Substitutions in a minibinder against a LuxR-related transcriptional regulator

The starting design was a 91-residue, three-helix minibinder modelled against a LuxR C-terminal-related transcriptional regulator from Sphingomonas aurantiaca, or possibly one domain of it.

Target sequence: MRCVRAALIGRDVVTASASRLSPRHRECLRLAYQRRTTKEIARELGIAPGTVATYCSEAVAILNADDRRHAAELFHHWEKPPQKWGALCRGRGRS

Starting binder sequence: SRIANRIIALNGRLDEKANAIMRKFNAAKSKKEKLKYLKKLEKAIDRFFAKAEKLAAKLPPELKPMYERNKKILKKEIAEFLEEAREIIAQ

Backbone model:
């Protein structure tokens, strides 16, 4: 089965900064990746919206990202390594 | 590097889009529909490399050799993947 596993930039470029994220930073970024608003994240985590905004701002700075969406994308792809494109349903056993 | 981080996010978006297109390719019942999705994938790949090359021009010099090496590997993997998809259509 053919796969596309390579990436233009190695994950190691992000690893040092991603390792500095606290559990709360990570929770906020996971929910931000799901397009949750600050208020929705606050409700989900049981904390004040201002606290969520602070965590997101800190995470953006830690990851050297442009904004919350970019930070969430960086963290998501670092946490969940690239899925293989090559899950074509060819099946070698069928030939 | 902010530029490297932008390329990482761009690559992640391609991977997600490619997987979504290929789910539809796999589900398609006719060769004509499978070809439609393959052409969509090829277009997404072309846009991705165009955007990546523009960003890569601004990469720190120490990252450019890694970028060029990884680009060669990625293009080879994509070419082999697309060939397999074409073989499936031809079957």
């Amino acid at each position: 089965m053919r796969c596309v596993r390579a990436a233009l930039i190695g994950r190691d470029v992000v690893t040092a900064s991603a390792s500095r994220l606290s559990p709360r930073h990570r929770e906020c970024l996971r929910l931000a990746y799901q397009r949750r608003t600050t208020k929705e994240i606050a409700r989900e985590l049981g904390i004040a919206p201002g606290t969520v905004a602070t965590y997101c701002s800190e995470a953006v700075a830690i990851l050297n990202a442009d904004d919350r969406r970019h930070a969430a994308e960086l963290f998501h792809h670092w946490e969940k390594p690239p899925q293989k494109w090559g899950a074509l349903c060819r099946g070698r056993g069928r030939s | 590097s902010r530029i490297a981080n932008r390329i990482i996010a761009l690559n992640g978006r391609l991977d997600e889009k490619a997987n979504a297109i290929m789910r539809k390719f796999n589900a398609a019942k006719s060769k004509k529909e499978k070809l439609k999705y393959l052409k969509k994938l090829e277009k997404a790949i072309d846009r991705f490399f165009a955007k990546a090359e523009k960003l890569a021009a601004k990469l720190p010099p120490e990252l450019k050799p890694m970028y060029e090496r990884n680009k060669k590997i990625l293009k080879k993997e994509i070419a082999e993947f697309l060939e397999e998809a074409r073989e499936i259509i031809a079957q």

Binder helix 1 lay against the target helix bearing H70, E73, L74 and H77. The target's N-terminal loop, R2 to I9, ran along helix 3 and reached across to helix 1, while target W85, in the C-terminal loop, touched all three helices. All structures and outcomes here were computed, by comparing how favorable each predicted interface looked, and none was measured. Each variant was made from, and compared with, the best design up to that point, called the working design. Substitutions always refer to the binder.

1. The first variant combined R23→E, N26→D and E84→Y. Binder R23 had no steady target contact, N26 touched target C89, and E84 contacted target R2, L88 and R90, the last through a salt bridge. The set was predicted to be tolerated, without a gain, and was not kept. Y84 touched only target R2, and E23 and D26 made no lasting contact. The salt bridge at this edge of the interface therefore appeared dispensable.

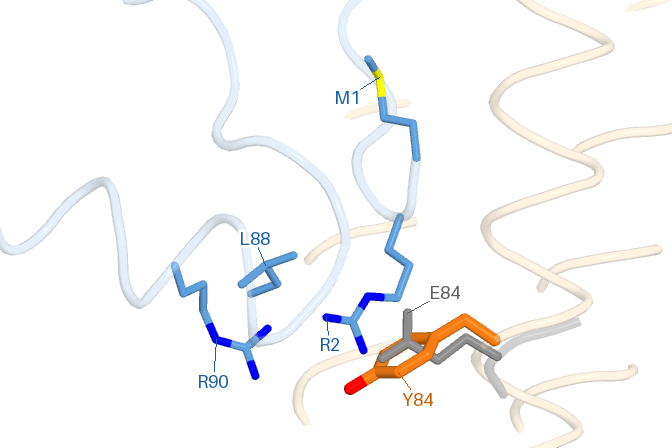
E84→Y near target R2, L88 and R90, with the old side chain gray, the new one orange and target residues blue. Dashes in these pictures mark polar contacts in a single prediction; a bond that most other predictions lack is treated as absent in the text.

2. A57→K replaced a helix 2 residue that had no steady contact with the target. It was expected neither to help nor to hurt, and the working design stayed as it was. K57 did not engage the target either. Contacts with target C89 and R90 lapsed even with this remote change, suggesting that they were loosely held.

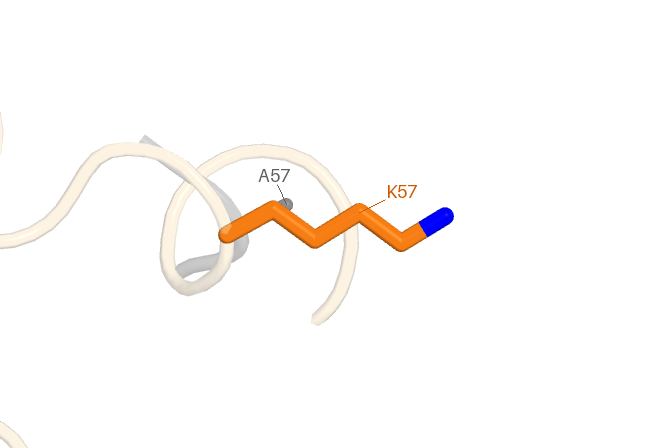
A57→K, with no target residue close enough to be drawn.

3. R2→E, E80→N and F81→L were made together. Binder R2 had hydrogen-bonded to target N64 and formed a salt bridge with D66. Binder E80 lay against target R2, and F81 against target V4, W85 and L88. The variant was predicted to be severely damaging and was dropped. It could not be placed reliably on the target. Repulsion between the new glutamate and target D66 was a plausible cause, though untested alone.

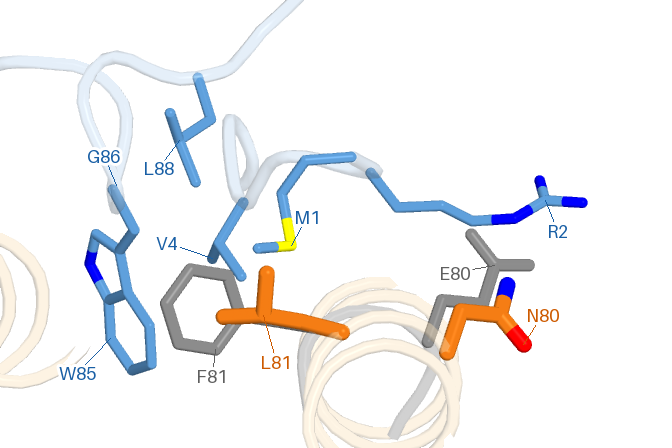
F81→L and E80→N near target R2, V4, W85 and L88.

4. N26→D was next tested by itself, at the helix 1 position touching target C89. The prediction was that it would be tolerated but bring no benefit, so it was not adopted. D26 only grazed target L88 to G91, again implying that this end of the loop contributed little.

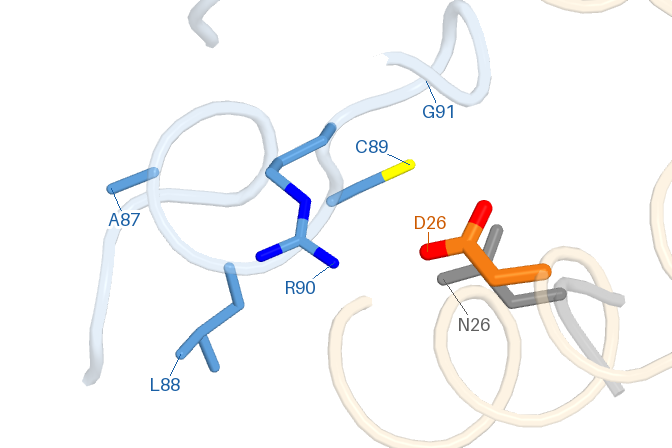
N26→D beside target A87 to G91.

5. A18→L, M22→Y and I45→Q altered the surface facing the target's C-terminal loop. Binder A18 and I45 had packed against target W85, and M22 against target L88. Together they were expected to hurt, and were set aside. L18 and Y22 kept the same partners, but Q45 lost the tryptophan, as did binder L14. A polar glutamine probably suited the indole ring less well than isoleucine, although the two bulkier residues may also have disturbed the fit.

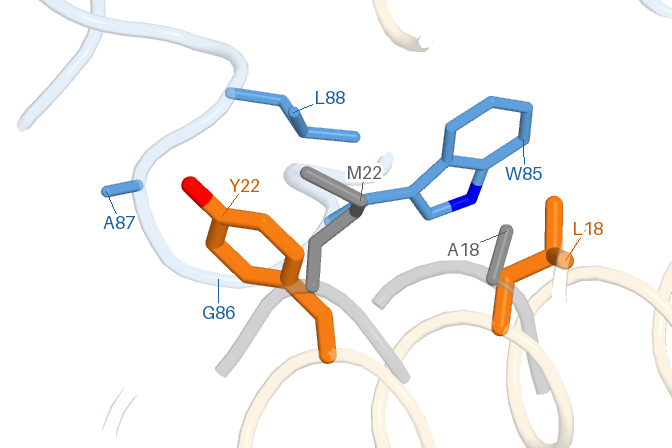
M22→Y and A18→L near target W85 to L88.

6. This variant carried A9→S, G12→A and F81→L. Binder A9 had only brushed target H70, E73 and L74, and G12 had scarcely reached target H77. F81 lay against target V4, W85 and L88. The combination was predicted to be highly advantageous and became the working design. S9 hydrogen-bonded to target H70, A12 packed against H77, and L81 kept V4 and W85 while exchanging L88 for G86. Binder N19 also gained contacts with target Q83 and W85. Small additions probably filled gaps along the target helix, and alanine favors helix formation more than glycine does, but the credit could not be divided.

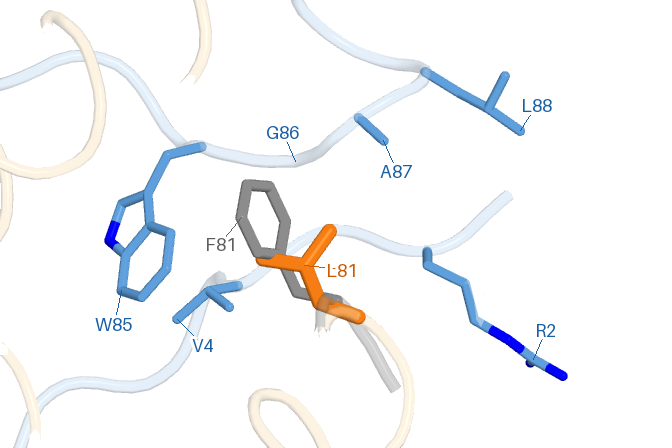
F81→L among target V4, W85, G86 and L88.

7. L63→Y and P65→D changed two residues near the start of helix 3, neither in steady contact with the target. The pair was expected to help and was carried forward. Y63 reached target V13, while D65 made no lasting contact. The larger ring may have extended the hydrophobic interface, and aspartate may have suited the positive end of the helix dipole; neither effect was isolated.

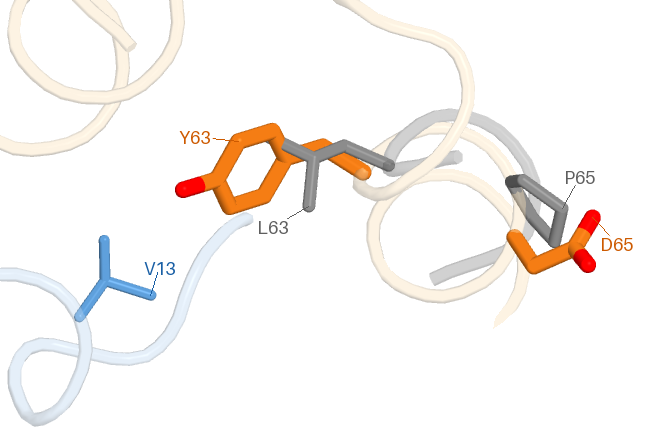
L63→Y and P65→D, with target V13.

8. S9→T added a methyl group to the binder residue that hydrogen-bonded to target H70. This substitution was predicted to be advantageous, and it joined the working design. T9 retained the hydrogen bond and also packed against target H70, E73 and L74. Threonine apparently supplied enough bulk to fill the space while preserving the hydroxyl.

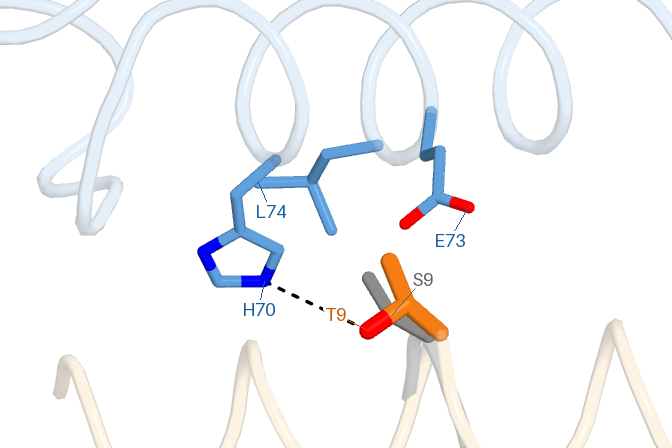
S9→T facing target H70, E73 and L74.

9. R2→T, A12→I and L74→V followed. Binder R2 had paired with target D66, A12 had touched target H77, and binder L74 had rested on target A6 and L8. The variant was expected to hurt badly and was discarded. T2 lost the salt bridge, I12 reached target P82 as well as H77, and V74 added target A7. Binder T9 lost its packing on target E73 and L74. The missing charge pair or crowding at position 12 could each have contributed.

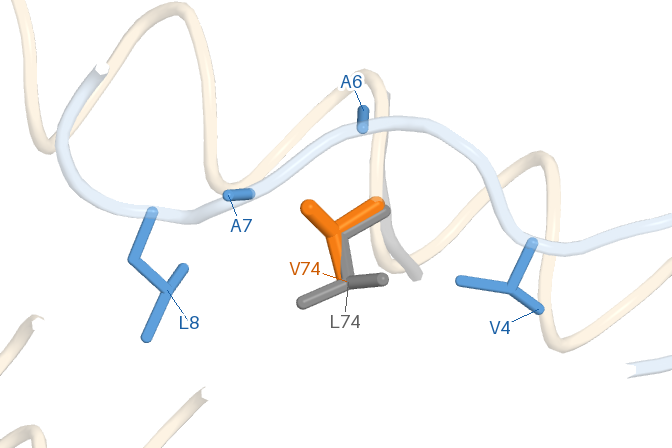
L74→V near target V4, A6, A7 and L8.

10. T9→M, N19→D and L81→F were combined. Binder T9 had engaged target H70, E73 and L74; N19 had bonded to the backbone of target Q83 and K84 and touched W85; and L81 had met target V4, W85 and G86. Severe damage was predicted, and none was retained. M9, lacking a hydroxyl, lost target H70 and reached H77 instead. D19 bonded to the target backbone at G86, and F81 traded G86 for target R2 and L88. Giving up the earlier hydrogen bonds was a likely part of the cost.

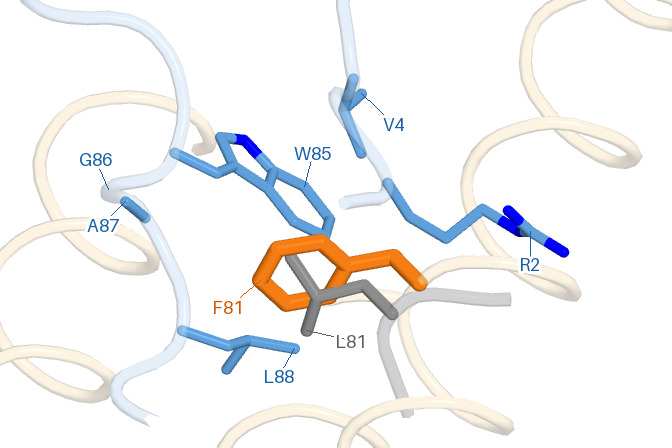
L81→F among target R2, V4, W85 and L88.

11. The next variant contained R6→Y, A52→P and E77→L. Binder R6 had formed a salt bridge with target D66, and A52 had grazed target L8. Binder E77 had touched target V4 and hydrogen-bonded to the backbone of R5 and A6. These were predicted to be very damaging and were rejected. No dependable binding pose emerged. Both polar attachments had been removed and a proline could have broken helix 2, so several explanations were possible.

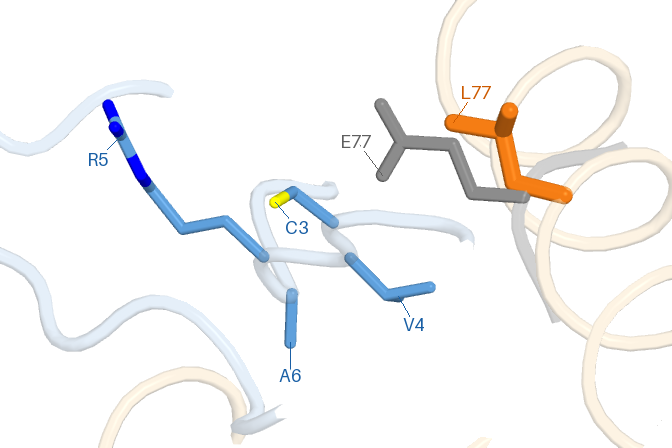
E77→L beside target C3 to A6.

12. R6→K and I8→R affected the partner of target D66 and an isoleucine lying against target I9, V13 and L74. The pair was expected to hurt substantially, leaving the working design unchanged. K6 preserved the salt bridge. R8 kept target I9 and reached G10 and V14, but lost target V13 and L74. A charged group in this hydrophobic patch was the more likely cause, although it was not tested separately.

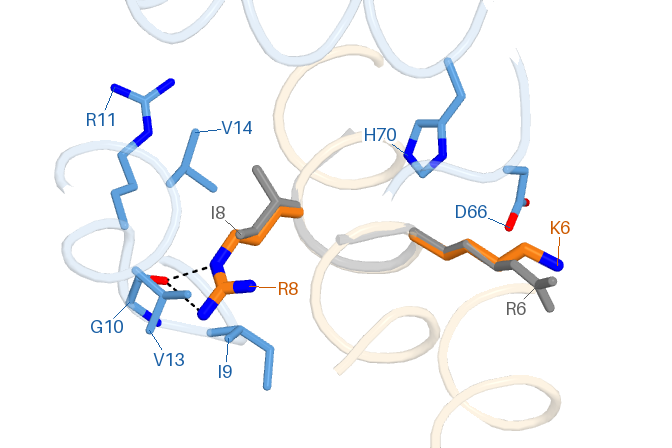
I8→R and R6→K near target I9, G10, V13, V14 and D66.

13. E77→F alone replaced the glutamate that touched target V4 and bonded to the backbone of target R5 and A6. It was predicted to be damaging and was not kept. F77 packed against target R5 and W85, but the hydrogen bonds disappeared. Nonpolar contact apparently could not substitute for a carboxylate able to accept bonds from the loop's backbone NH groups.

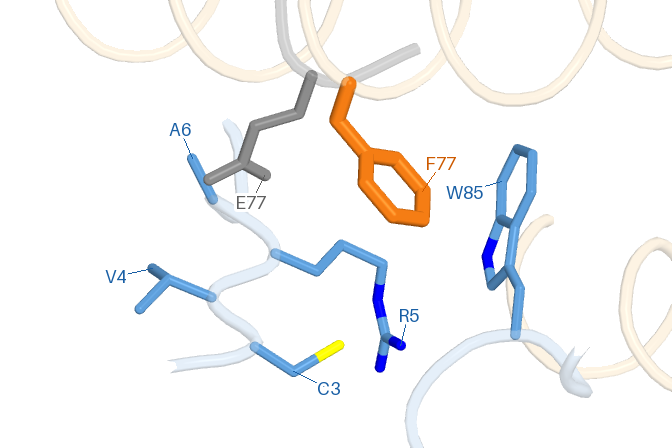
E77→F near target V4, R5, A6 and W85.

14. N11→D, M22→L and L41→F were introduced together. Binder N11 had touched target A7 and bonded to the backbone of L8, M22 had lain on target G86 and A87, and L41 on target W85. The outcome was predicted to be strongly damaging, so all were dropped. D11 kept its partners and gained a salt bridge with target R5, while L22 and F41 both touched target W85. Binder D15 lost its packing on the tryptophan and N19 its bond to target Q83. The C-terminal loop may have been displaced, but the contacts gave no clear explanation.

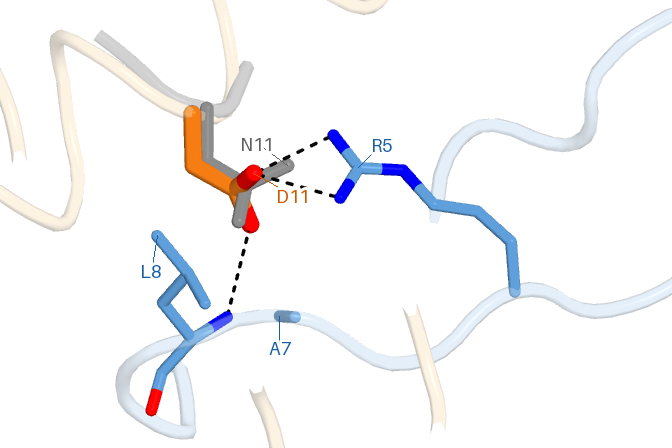
N11→D near target R5, A7 and L8.

15. A12→V and I45→K changed the residues packed against target H77 and W85, respectively. This variant was expected to hurt considerably and went no further. V12 still touched the histidine, whereas K45 lost the tryptophan, as glutamine had earlier. That repetition suggested a need for a hydrophobic residue at 45, although the branched valine may also have fitted poorly in helix 1.

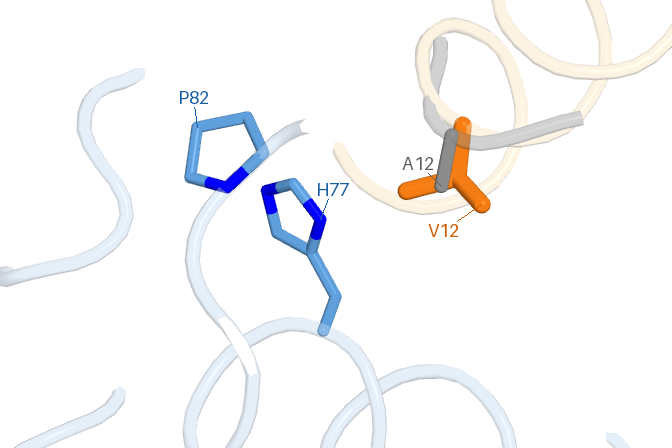
A12→V near target H77 and P82.

16. A12→Y, D15→S and L81→F came next. Binder A12 had touched target H77, D15 had lain against target P82 and hydrogen-bonded to W85, and L81 had contacted target V4, W85 and G86. The set was predicted to be highly damaging and was abandoned. Y12 extended to target P82, S15 lost the tryptophan, and F81 again exchanged target G86 for L88. The lost hydrogen bond and the added bulk were both plausible causes.

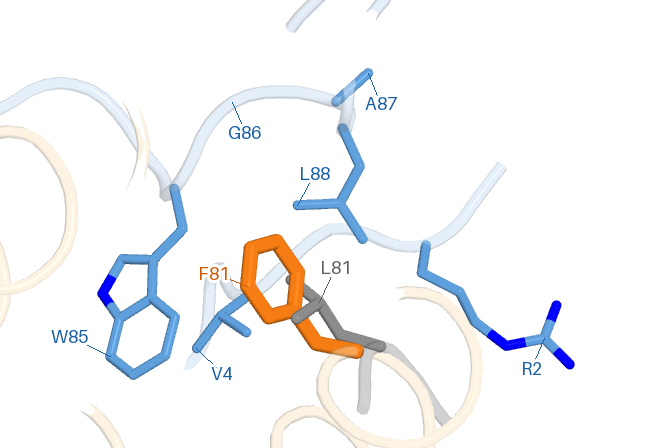
L81→F near target V4, W85, G86 and L88.

17. M66→Q and K71→L altered helix 3, where the methionine had packed against target I9 and V13, and the lysine against target L8. They were expected to hurt greatly and were not adopted. The binder's position on the target became uncertain, so no new contacts could be assigned. Glutamine may have weakened the hydrophobic patch, but the effect of either substitution remained unresolved.

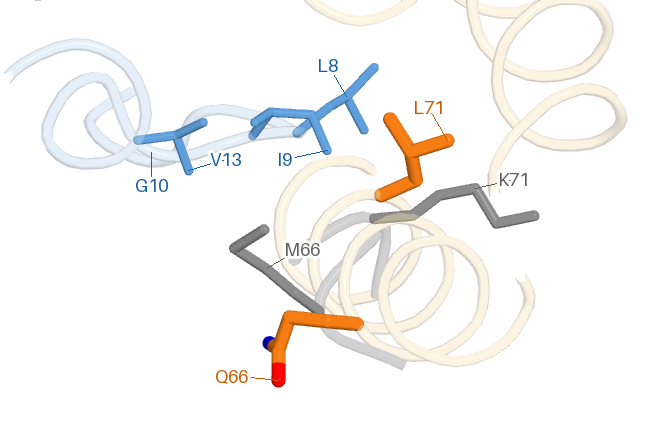
M66→Q and K71→L, laid onto the working design's pose, near target L8, I9 and V13.

18. L81→M was tested alone at the position contacting target V4, W85 and G86. Methionine was predicted to be tolerated, with no advantage, and leucine stayed. M81 kept those partners and also reached target R2, consistent with a site that accepted either nonaromatic hydrophobic side chain.

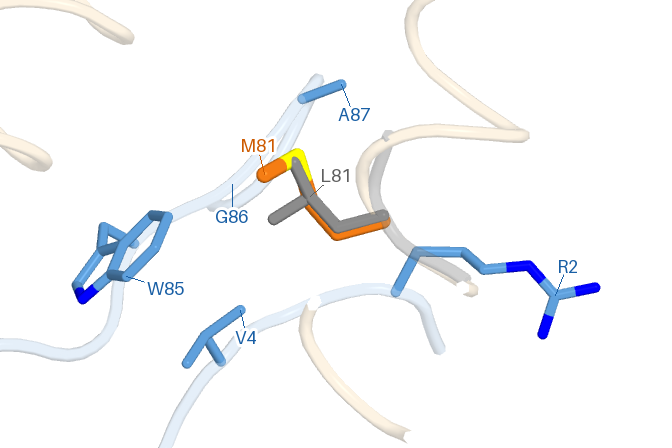
L81→M among target R2, V4, W85 and G86.

19. F48→Y added a hydroxyl to the helix 2 ring that packed against target L8. The substitution was expected to hurt and was not retained. Y48 still touched the leucine, but binder N11 lost its hydrogen bond to the target L8 backbone, and T9 its bond to target H70. The hydroxyl probably fitted poorly in this nonpolar pocket and shifted the neighboring contacts.

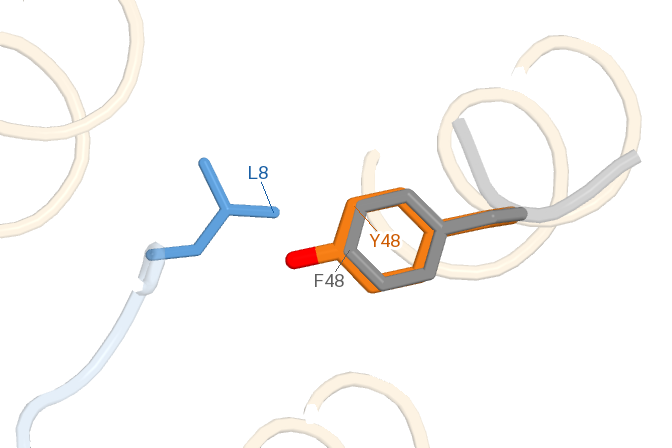
F48→Y beside target L8.

The best design overall was variant 8, which differed from the start by A9→T, G12→A, L63→Y, P65→D and F81→L. Its interface was modelled with confidence and was predicted to be far more favorable than the original.

Final binder sequence: SRIANRIITLNARLDEKANAIMRKFNAAKSKKEKLKYLKKLEKAIDRFFAKAEKLAAKLPPEYKDMYERNKKILKKEIAELLEEAREIIAQ

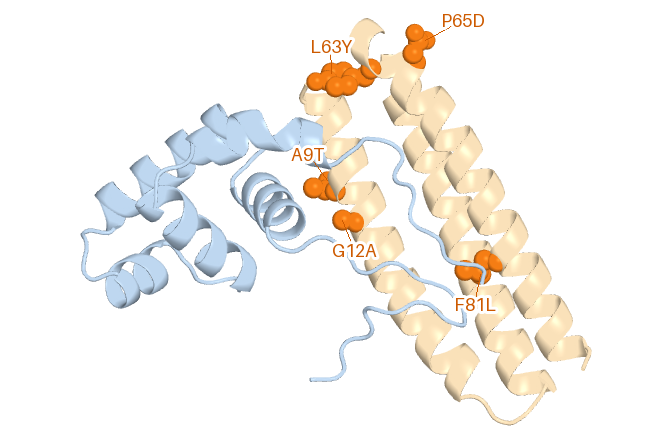
The whole final complex, with the target pale blue, the binder pale orange and the side chains that differ from the start as orange spheres.

Along the target helix, the predictions favored small side chains: threonine at binder position 9, hydrogen-bonded to target H70, and alanine at 12, against target H77. Every variant with a residue larger than alanine at 12 fared much worse, though always with other substitutions. Around the target's N-terminal loop they favored glutamate at binder 77 for backbone hydrogen bonds, and phenylalanine over tyrosine at 48 against target L8. Binder I8, Y63 and M66 supplied the hydrophobic surface around target I9 and V13.

At target W85, the favored arrangement was hydrophobic packing from binder L41, I45 and leucine or methionine at 81, with D15 bonding to the ring and N19 to the nearby backbone. Positive charges at binder 2 and 6 complemented target D66, whereas contacts with target C89 and R90 appeared dispensable. The predictions argued against replacing binder E77 with a nonpolar residue or adding a hydroxyl at 48. On evidence from combined substitutions only, they also disfavored polar or charged residues at binder 8, 45 and 66, and loss of the charges facing target D66.